The target is a bacterial cyclase/dehydrase: MRIEAPVERCFDLARCVEVHLLGTERTGEEAVGGVVTGLIGAGEWVRWRAKHLGVRQELTSRITGFERPAYFQDTMEEGAFRFMQHDHFFRTLADGATEMRDRFCFSAPVPVVGWIVERVFLRGYMERFLLRRNEILKEVAEGDGWRAVLGDRTALG

The starting binder is a nanobody (VHH): QLQLVESGGGLVQPGGSLRLSCEASGFTFDDYDDYWYRQAPGKQRELVAFITDDGMIFYADSVKGRFTISRDNAKNTVYLQMNSLRPEDTAIYYCAKIPYEGIVDDPYWGKGTPVTVSS

This is the structural model for those sequences.
């Protein structure tokens, strides 16, 4: 995804609790533990509570890789997946814009009911969910909304 | 058909070196990022290093300055040079290929090569 904003802004917005919560009114998503406001940094964690597919769930995610402004990884410590890892990649393009790329890897919950249909459906659901979040991040980064959450000092680097 | 085979693991003393190799067969040489992970007994699998299709490199803080990832596209092989090994580096080491395209992808995993760092 191309974003018409500096790489440092995009990187910091992607790890901002308030930005994560934008557009989550249907899921009722909340940060209920760990870093509940501001920027999530290396080794820190957030417990998210949300309604997905009609079921209220909690997921505890920790930043397990961190190289500002190019890369960070969050990994599930506690939640409904057997395994979940989310990689976030950022690079500056030749014209000063940012390329943002996500990699989300998961395995379905343990039950042997691991029906192929449910796995395919869950994959499609997560892909649409992450694309929507990335579009919101793009809008905040390209507009003025980032000033309210990052301030001028963070935007410089 | 699609296979990743790790080699180069073994028993080594603290301060020693090992070079892991991950030979790929059945893959095209582009459109994948290459990863090294490790898993100690009773722990979660953790990222060690990666090199992206376009050449971006990352190291976990615990290995930075001691480990070097590299790729030889002519041999379809990814390497992990491990220097100054410590007992906490003891784990099964896995290579993985993850498609560059798409947001939600399943990794291709190798079978793993054990590394033991002990007196």
């Amino acid at each position: 995804m191309r974003i018409e904003a500096p790489v440092e802004r995009c990187f910091d917005l992607a790890r901002c609790v308030e930005v994560h919560l934008l557009g989550t009114e249907r899921t009722g998503e909340e940060a209920v533990g760990g870093v509940v406001t501001g920027l999530i940094g290396a080794g820190e964690w957030v417990r998210w509570r949300a309604k997905h597919l009609g079921v209220r769930q909690e997921l505890t995610s920790r930043i397990t890789g961190f190289e500002r402004p190019a890369y960070f990884q969050d990994t599930m410590e506690e939640g409904a997946f057997r395994f979940m890892q989310h990689d976030h990649f950022f690079r500056t393009l030749a014209d000063g814009a940012t390329e943002m790329r996500d990699r989300f890897c998961f395995s379905a919950p343990v039950p042997v009911v691991g029906w192929i249909v449910e796995r395919v459906f869950l994959r499609g659901y997560m892909e649409r969910f992450l694309l929507r979040r990335n579009e919101i991040l793009k809008e905040v980064a390209e507009g003025d909304g980032w000033r309210a959450v990052l301030g001028d000092r963070t935007a410089l680097g | 058909q699609l296979q990743l085979v790790e080699s180069g693991g073994g028993l080594v003393q603290p301060g020693g070196s090992l070079r892991l190799s991950c030979e790929a067969s059945g893959f095209t040489f582009d459109d994948y990022d290459d990863y090294w992970y490790r898993q100690a007994p009773g722990k979660q699998r953790e990222l060690v290093a990666f090199i992206t299709d376009d050449g971006m490199i990352f190291y976990a803080d615990s290995v930075k300055g001691r480990f070097t990832i590299s790729r030889d596209n002519a041999k379809n092989t990814v390497y992990l040079q491990m220097n100054s090994l410590r007992p906490e580096d003891t784990a099964i080491y896995y290579c993985a290929k993850i498609p560059y395209e798409g947001i939600v992808d399943d990794p291709y995993w190798g079978k793993g090569t054990p590394v033991t760092v002990s007196s």

The site spans a target β-sheet and neighbouring helices. At the start, the binder's CDR2 lies against target Tyr71 and Phe89, CDR1 faces target Arg101 and Arg103, and CDR3 pairs with the backbone of target Phe104 while reaching helical residues from Arg123 to Leu131. Numbering is sequential along each chain and follows no antibody scheme.

All structures and binding changes here are computational predictions, not measurements. Each mutant is made from, and compared with, the parent, meaning the best design so far.

D33G removes a CDR1 carboxylate that forms salt bridges with target Arg101 and Arg103. The model estimates that D33G diminishes binding, so the parent stays. Gly33 makes no lasting contact with the target, which suggests that an acid facing these arginines is worth having.

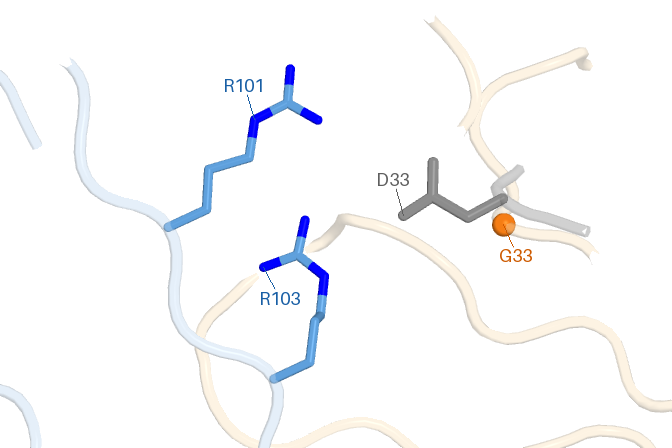
D33G beside target Arg101 and Arg103, with the old side chain gray, the new one orange and target residues blue. These views use one predicted model apiece and draw its polar contacts as dashes; some don't hold up in repeat predictions, and the text doesn't count them.

D105E lengthens a CDR3 acid that forms a salt bridge with target Arg103 and a backbone hydrogen bond with target Phe104. Think of D105E as a predicted upgrade to binding; this mutant becomes the parent. Glu105 keeps the backbone bond and rests against Arg103 without the salt bridge, while binder Tyr100 gains a backbone hydrogen bond to target Arg101. The extra methylene may let the loop settle better, though the contacts give no clear explanation.

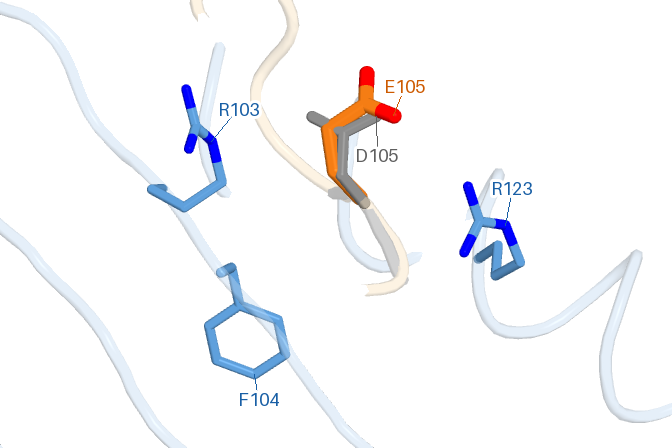
D105E with target Arg103, Phe104 and Arg123.

T52L/F58W/I98Q/Y100E alters CDR2 and CDR3. In the parent, Thr52 touches target Phe89, Phe58 covers target Gly65 and Tyr71, and Ile98 meets target Arg103. Binder Tyr100 lies on target Arg101 and makes backbone hydrogen bonds to it and Arg103. The mutant's predicted classification is strongly affinity-reducing, and it is dropped. The model cannot place this binder reliably, so there are no new contacts to interpret and no single swap to blame.

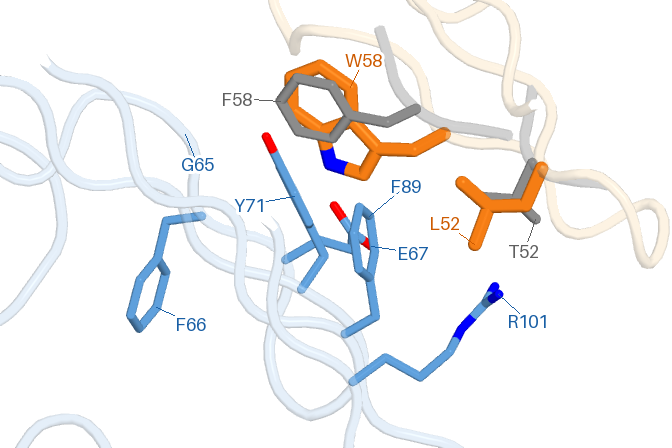
F58W and T52L, with target residues including Glu67, Tyr71 and Phe89.

P99T replaces a CDR3 proline whose backbone hydrogen-bonds to target Arg103. For binding to the target, P99T is predicted to be detrimental, and Pro99 stays. Thr99 has no stable contact, and binder Tyr100 loses its backbone bond to target Arg101. The proline ring probably holds the loop in a shape that presents its backbone to the arginines.

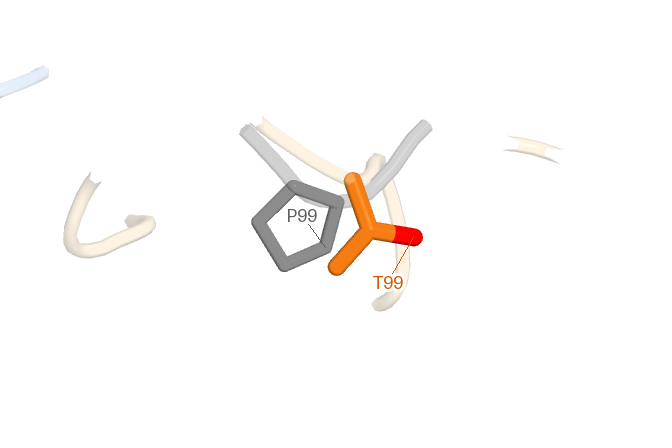
P99T, with no target residue near enough to draw.

Y35R puts a positive charge in CDR1, where Tyr35 only grazes target Asp87, Phe89 and Arg103. The model estimates that Y35R weakens binding, so it is not kept. Arg35 forms a salt bridge with Asp87 but also sits near the positive Arg103. Salt bridges from binder Asp33 to target Arg101 and from binder Asp54 to target Arg91 disappear. The new ion pair seems to cost more in its surroundings than it returns.

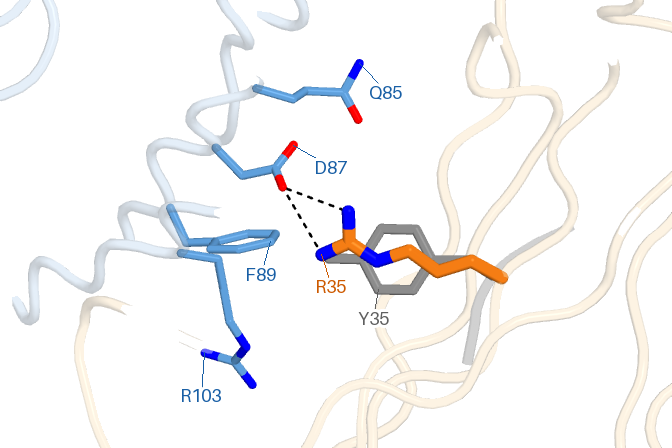
Y35R among target Gln85, Asp87, Phe89 and Arg103.

F50M/F58V/Y100W/V104Y changes packing across the site. Binder Phe50 touches target Tyr71 and Phe89, Phe58 touches target Gly65 and Tyr71, and Tyr100 engages target Arg101 and Arg103. Binder Val104 nestles among target Phe104, Phe106, Arg123, Met126 and Glu127. The set amounts to a downgrade in modelled binding, and the parent stands.

Met50 keeps the same partners, and Val58 meets target Glu67 and Tyr71. Trp100 lies against both arginines and target Phe89 but lacks the backbone bonds, while Tyr104 loses target Met126 and Glu127. Either loss could matter, but the swaps are not tested separately.

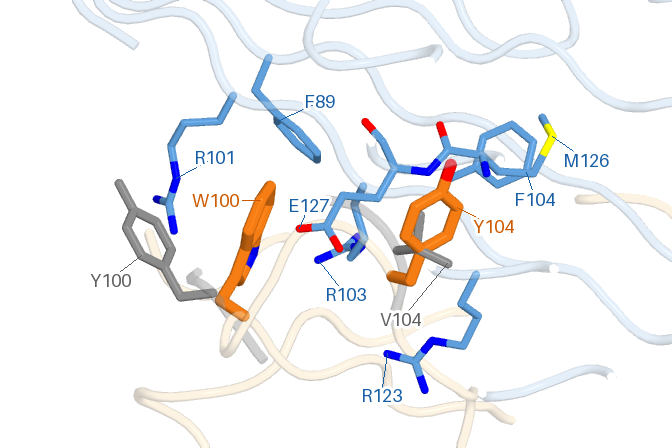
V104Y and Y100W, with target residues including Arg101, Phe104 and Arg123.

Y35H/M56H/G102T/D106Q involves every CDR. Besides the lightly engaged Tyr35, it replaces Met56, which lies on target Ala70, Tyr71 and Phe89; Gly102, whose backbone bonds to target Arg103; and Asp106, which pairs with target Arg119. The prediction classes this mutant as sharply affinity-reducing, and it is discarded. His35 touches target Phe89, but His56 and Thr102 hold no contact and Gln106 merely brushes target Arg123. Losing nonpolar packing and polar bonds together is the likely cause.

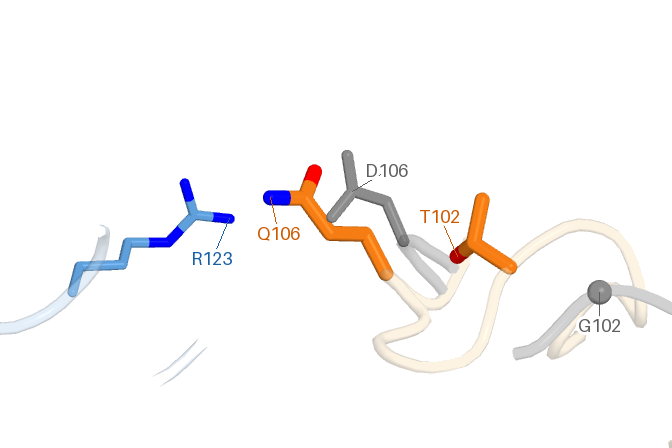
D106Q and G102T near target Arg123, with the old binder laid onto the new pose.

F50S trades the CDR2 ring that rests on target Tyr71 and Phe89 for a small polar side chain. F50S is expected to be highly detrimental to binding, so Phe50 stays. Ser50 makes no persistent contact, and binder Met56 also loses target Phe89. New contacts elsewhere, such as binder Leu47 on target Gln73, do not compensate. This aromatic patch appears to need hydrophobic bulk opposite it.

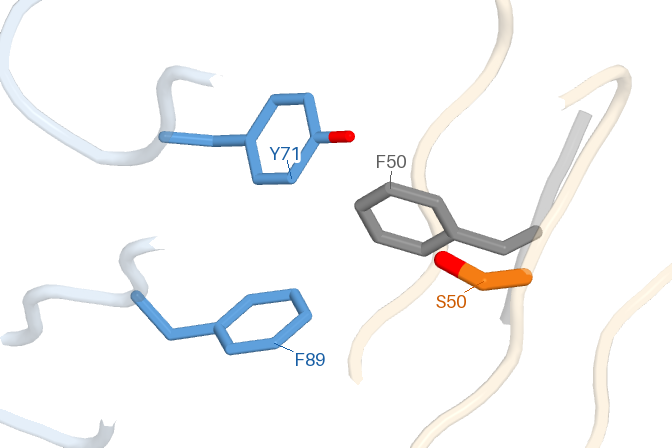
F50S opposite target Tyr71 and Phe89.

G102Q adds a side chain to a CDR3 glycine whose backbone hydrogen-bonds to target Arg103. The model estimates that G102Q boosts binding, and it joins D105E in the parent. Gln102 hydrogen-bonds to target Asp102, lies against it and Leu130, and takes over from binder Ile103 the backbone pairing with target Phe104. Binder Tyr35 also gains a hydrogen bond to target Asp87. CDR3 seems to slide by a residue along the target strand, so the gain may owe as much to rearrangement as to the amide itself.

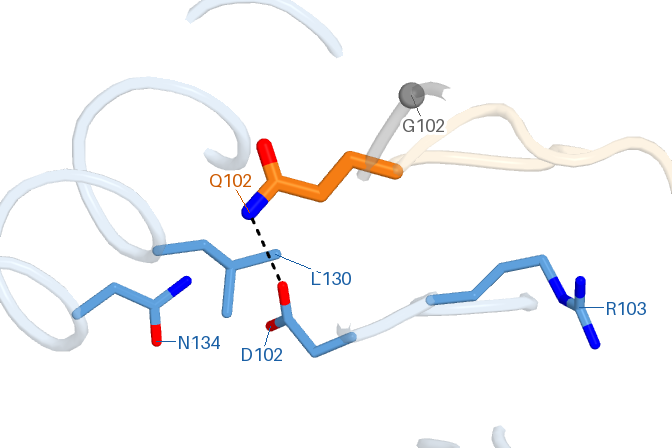
G102Q with target Asp102, Arg103, Leu130 and Asn134.

M56D/F58I/I98Y/Y100K replaces Met56, now on target Ala70 and Tyr71; Phe58, on target Gly65, Glu67 and Tyr71; Ile98, on target Arg103 and Cys105; and Tyr100, on target Arg101. Think of this set as a large downgrade to predicted binding; none of it carries forward. The binder shifts, with Asp56 pairing with target Arg91 and Ile58 touching target Ala70 and Tyr71. Tyr98 loses target Cys105, and Lys100 lies against the like-charged target Arg101. Drawing position 56 off its nonpolar patch may contribute, although no swap is isolated.

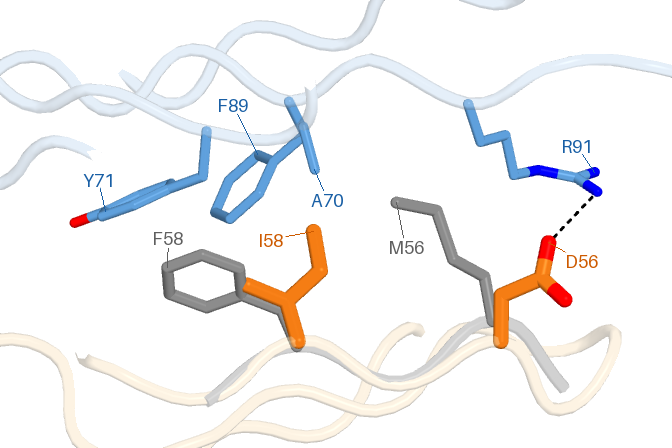
F58I and M56D near target Ala70, Tyr71, Phe89 and Arg91, with the old binder laid onto the new pose.

F58N puts a small amide in place of the ring covering target Gly65, Glu67 and Tyr71. Its computed classification is affinity-reducing, and Phe58 is retained. Asn58 only skims Glu67 and Tyr71, and binder Met56 loses its hold on target Ala70 and Tyr71. The ring probably both covers this part of the sheet and steadies its CDR2 neighbour.

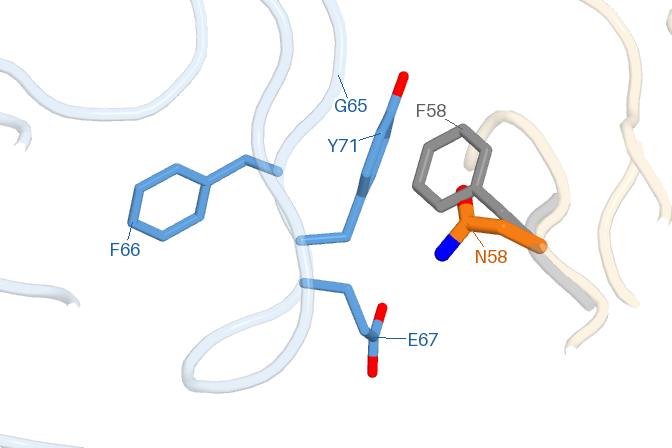
F58N over target Gly65, Phe66, Glu67 and Tyr71.

F50I/M56Y/Y100R/I103L replaces Phe50, on target Tyr71 and Phe89; Met56, on target Ala70 and Tyr71; and Tyr100, on target Arg101. It also changes Ile103, which now sits among target Phe106, Arg123, Met126, Glu127 and Leu130. For binding to the target, the combination is predicted to be beneficial, and it becomes the parent.

Ile50 keeps only target Tyr71, but Tyr56 spans target Ala70, Tyr71 and Phe89 and hydrogen-bonds to target Glu67. Leu103 exchanges target Leu130 for Phe104, and Arg100 lies on target Arg101 despite their like charges. Tyr56 plausibly supplies the aromatic cover that position 50 gives up, but the credit belongs to the whole set.

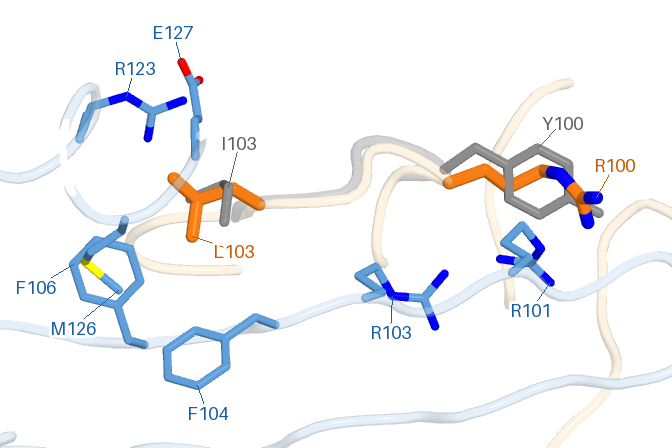
I103L and Y100R, with target residues including Arg101, Phe104, Phe106 and Met126.

I98R places a charge where Ile98 leans on target Arg103 and Cys105. The model estimates that I98R diminishes binding, so Ile98 stays. Arg98 gains a salt bridge with target Asp87 and a backbone bond to Arg103, but leaves Cys105. Hydrogen bonds from binder Tyr35 to target Arg103 and from binder Tyr37 to target Gln73 are lost. As with Y35R, an arginine reaching Asp87 seems to disturb the nearby polar network.

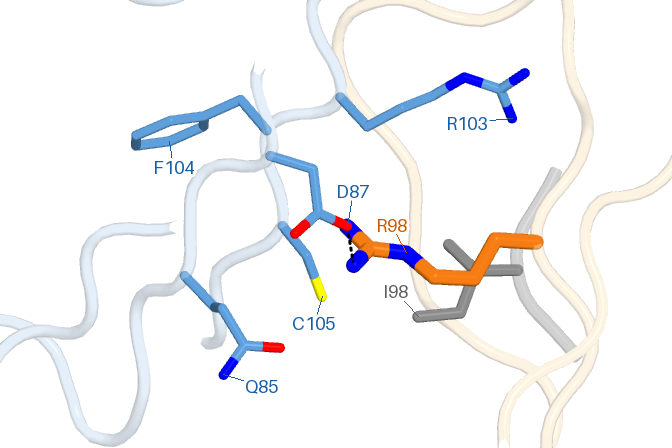
I98R, with target residues including Asp87, Arg103 and Cys105.

R100E reverses the charge of the binder residue lying against target Arg101. Think of R100E as roughly neutral for modelled binding; the parent keeps Arg100. Glu100 still rests on Arg101, removing the like-charge pairing without forming a salt bridge. This contact may depend more on side-chain packing than on charge.

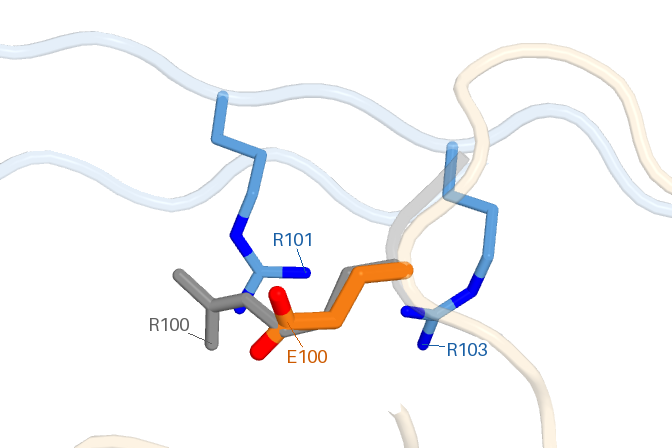
R100E beside target Arg101 and Arg103.

E105Q removes the charge from Glu105, which in this parent touches target Phe106 and forms salt bridges with target Arg119 and Arg123. The prediction classes E105Q as about affinity-neutral, and the parent is unchanged. Gln105 lies against Phe106 and Arg119, while binder Asp106 picks up a salt bridge with target Arg119. The neighbouring acid may make up for the missing charge.

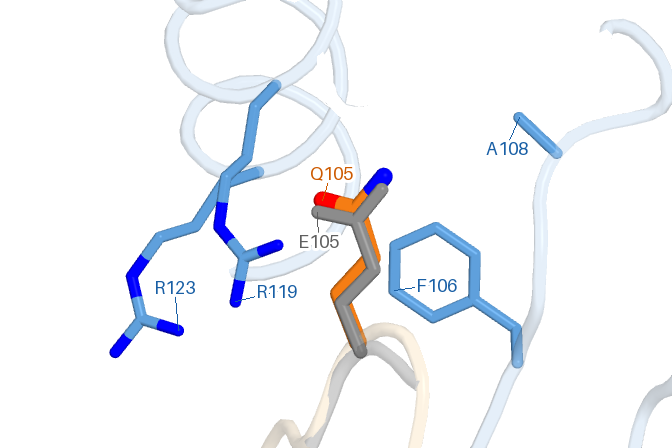
E105Q with target Phe106, Ala108, Arg119 and Arg123.

D30G/Y56M/R100Y/E105T changes Asp30, which has no regular target partner, along with Tyr56, on target Glu67 and the aromatic patch; Arg100, on target Arg101; and Glu105, paired with target Arg119 and Arg123. The set is computed to be severely detrimental to binding and is dropped. The binder moves, leaving Met56 on target Arg91 and Thr105 with only a backbone bond to target Phe104. Tyr100 hydrogen-bonds to target Glu99, Arg101 and Arg103, but binder Asp33 and Tyr35 lose packing. Met56 and Tyr100 both appear in earlier parents, so the loss may stem from their new context or from the other swaps.

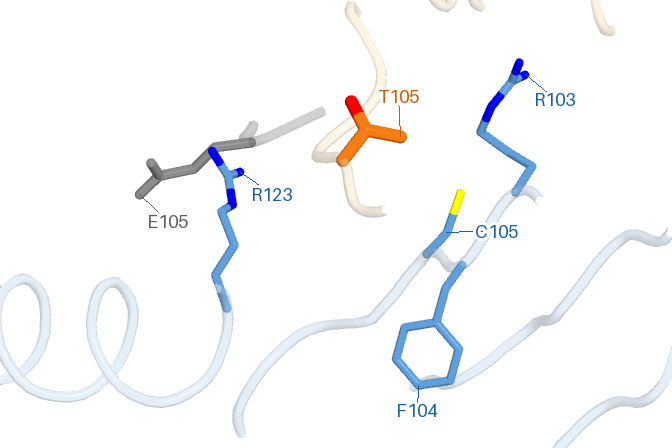
E105T near target Arg103, Phe104, Cys105 and Arg123, with the old binder laid onto the new pose.

Q102L replaces the glutamine that hydrogen-bonds to target Asp102, touches target Leu130 and pairs with the backbone of target Phe104. The model estimates that Q102L leaves binding about unchanged, and Gln102 stays. Leu102 keeps the backbone pairing and packing, adding target Leu131 while giving up the side-chain hydrogen bond. That bond appears dispensable.

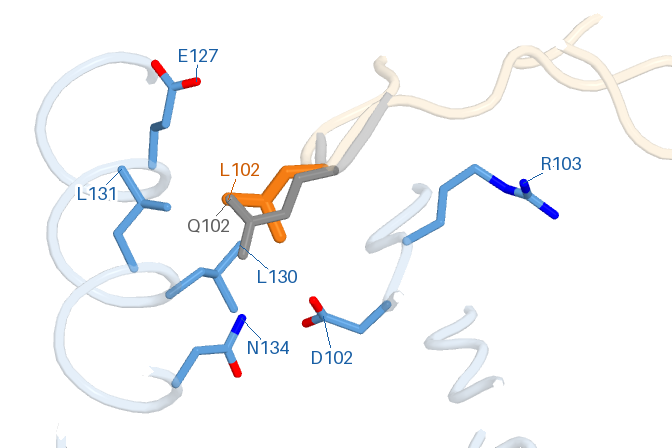
Q102L, with target residues including Asp102, Leu130 and Leu131.

Q102G removes the same side chain from its place against target Asp102 and Leu130, restoring the starting glycine. It comes out as an essentially neutral swap for predicted binding, and the parent stands. Gly102 makes a backbone bond to target Arg103, and binder Arg100 gains a salt bridge with target Glu99, while binder Asp33 and Tyr35 lose their bonds to target Arg103. These changes may cancel. Glutamine's earlier advantage thus seems to depend on its neighbours, since that earlier parent lacks Arg100, among other swaps.

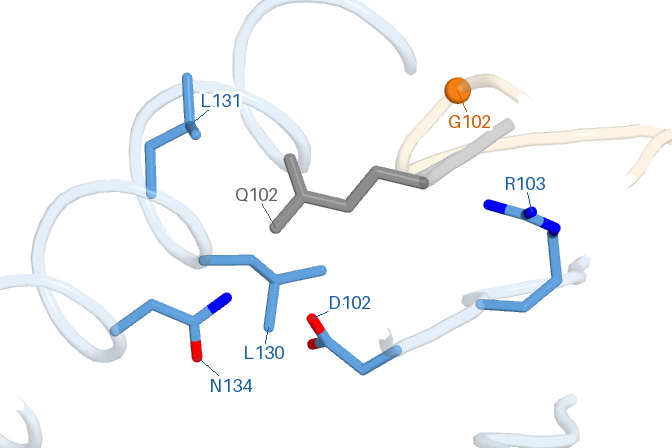
Q102G, with target residues including Asp102, Arg103 and Leu130.

The best design carries F50I/M56Y/Y100R/G102Q/I103L/D105E and is predicted to bind far better than the start, with a confidently modelled interface: QLQLVESGGGLVQPGGSLRLSCEASGFTFDDYDDYWYRQAPGKQRELVAIITDDGYIFYADSVKGRFTISRDNAKNTVYLQMNSLRPEDTAIYYCAKIPREQLVEDPYWGKGTPVTVSS

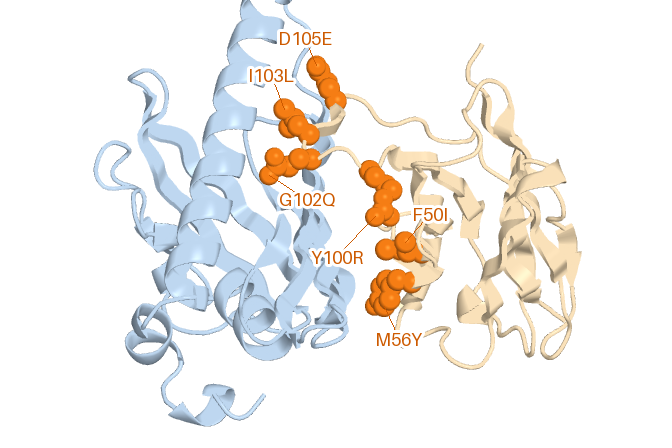
The final complex, with the target pale blue, the binder pale orange and side chains that differ from the start as orange spheres.

The predictions favor hydrophobic cover over target Tyr71 and Phe89. In the binder, that means a sizeable nonpolar residue at 50, phenylalanine at 58 and, in the best combination, tyrosine at 56 reaching target Glu67. Around target Arg101, Arg103 and Asp87, they favor an acid at binder position 33, with Tyr35, a nonpolar Ile98 and a rigid Pro99.

In the favored arrangement, the CDR3 backbone pairs with target Phe104 and Phe106, and an aliphatic residue at binder position 103 fits between strand and helix. Binder position 105 prefers glutamate to aspartate in the starting loop and accepts glutamine in the final one. There, position 100 tolerates either charge, and 102 accepts glutamine, leucine or glycine. The predictions argue against small polar residues at binder positions 50 and 58, against removing Asp33 or Pro99, and against arginine at 35 or 98, even where it gains a salt bridge.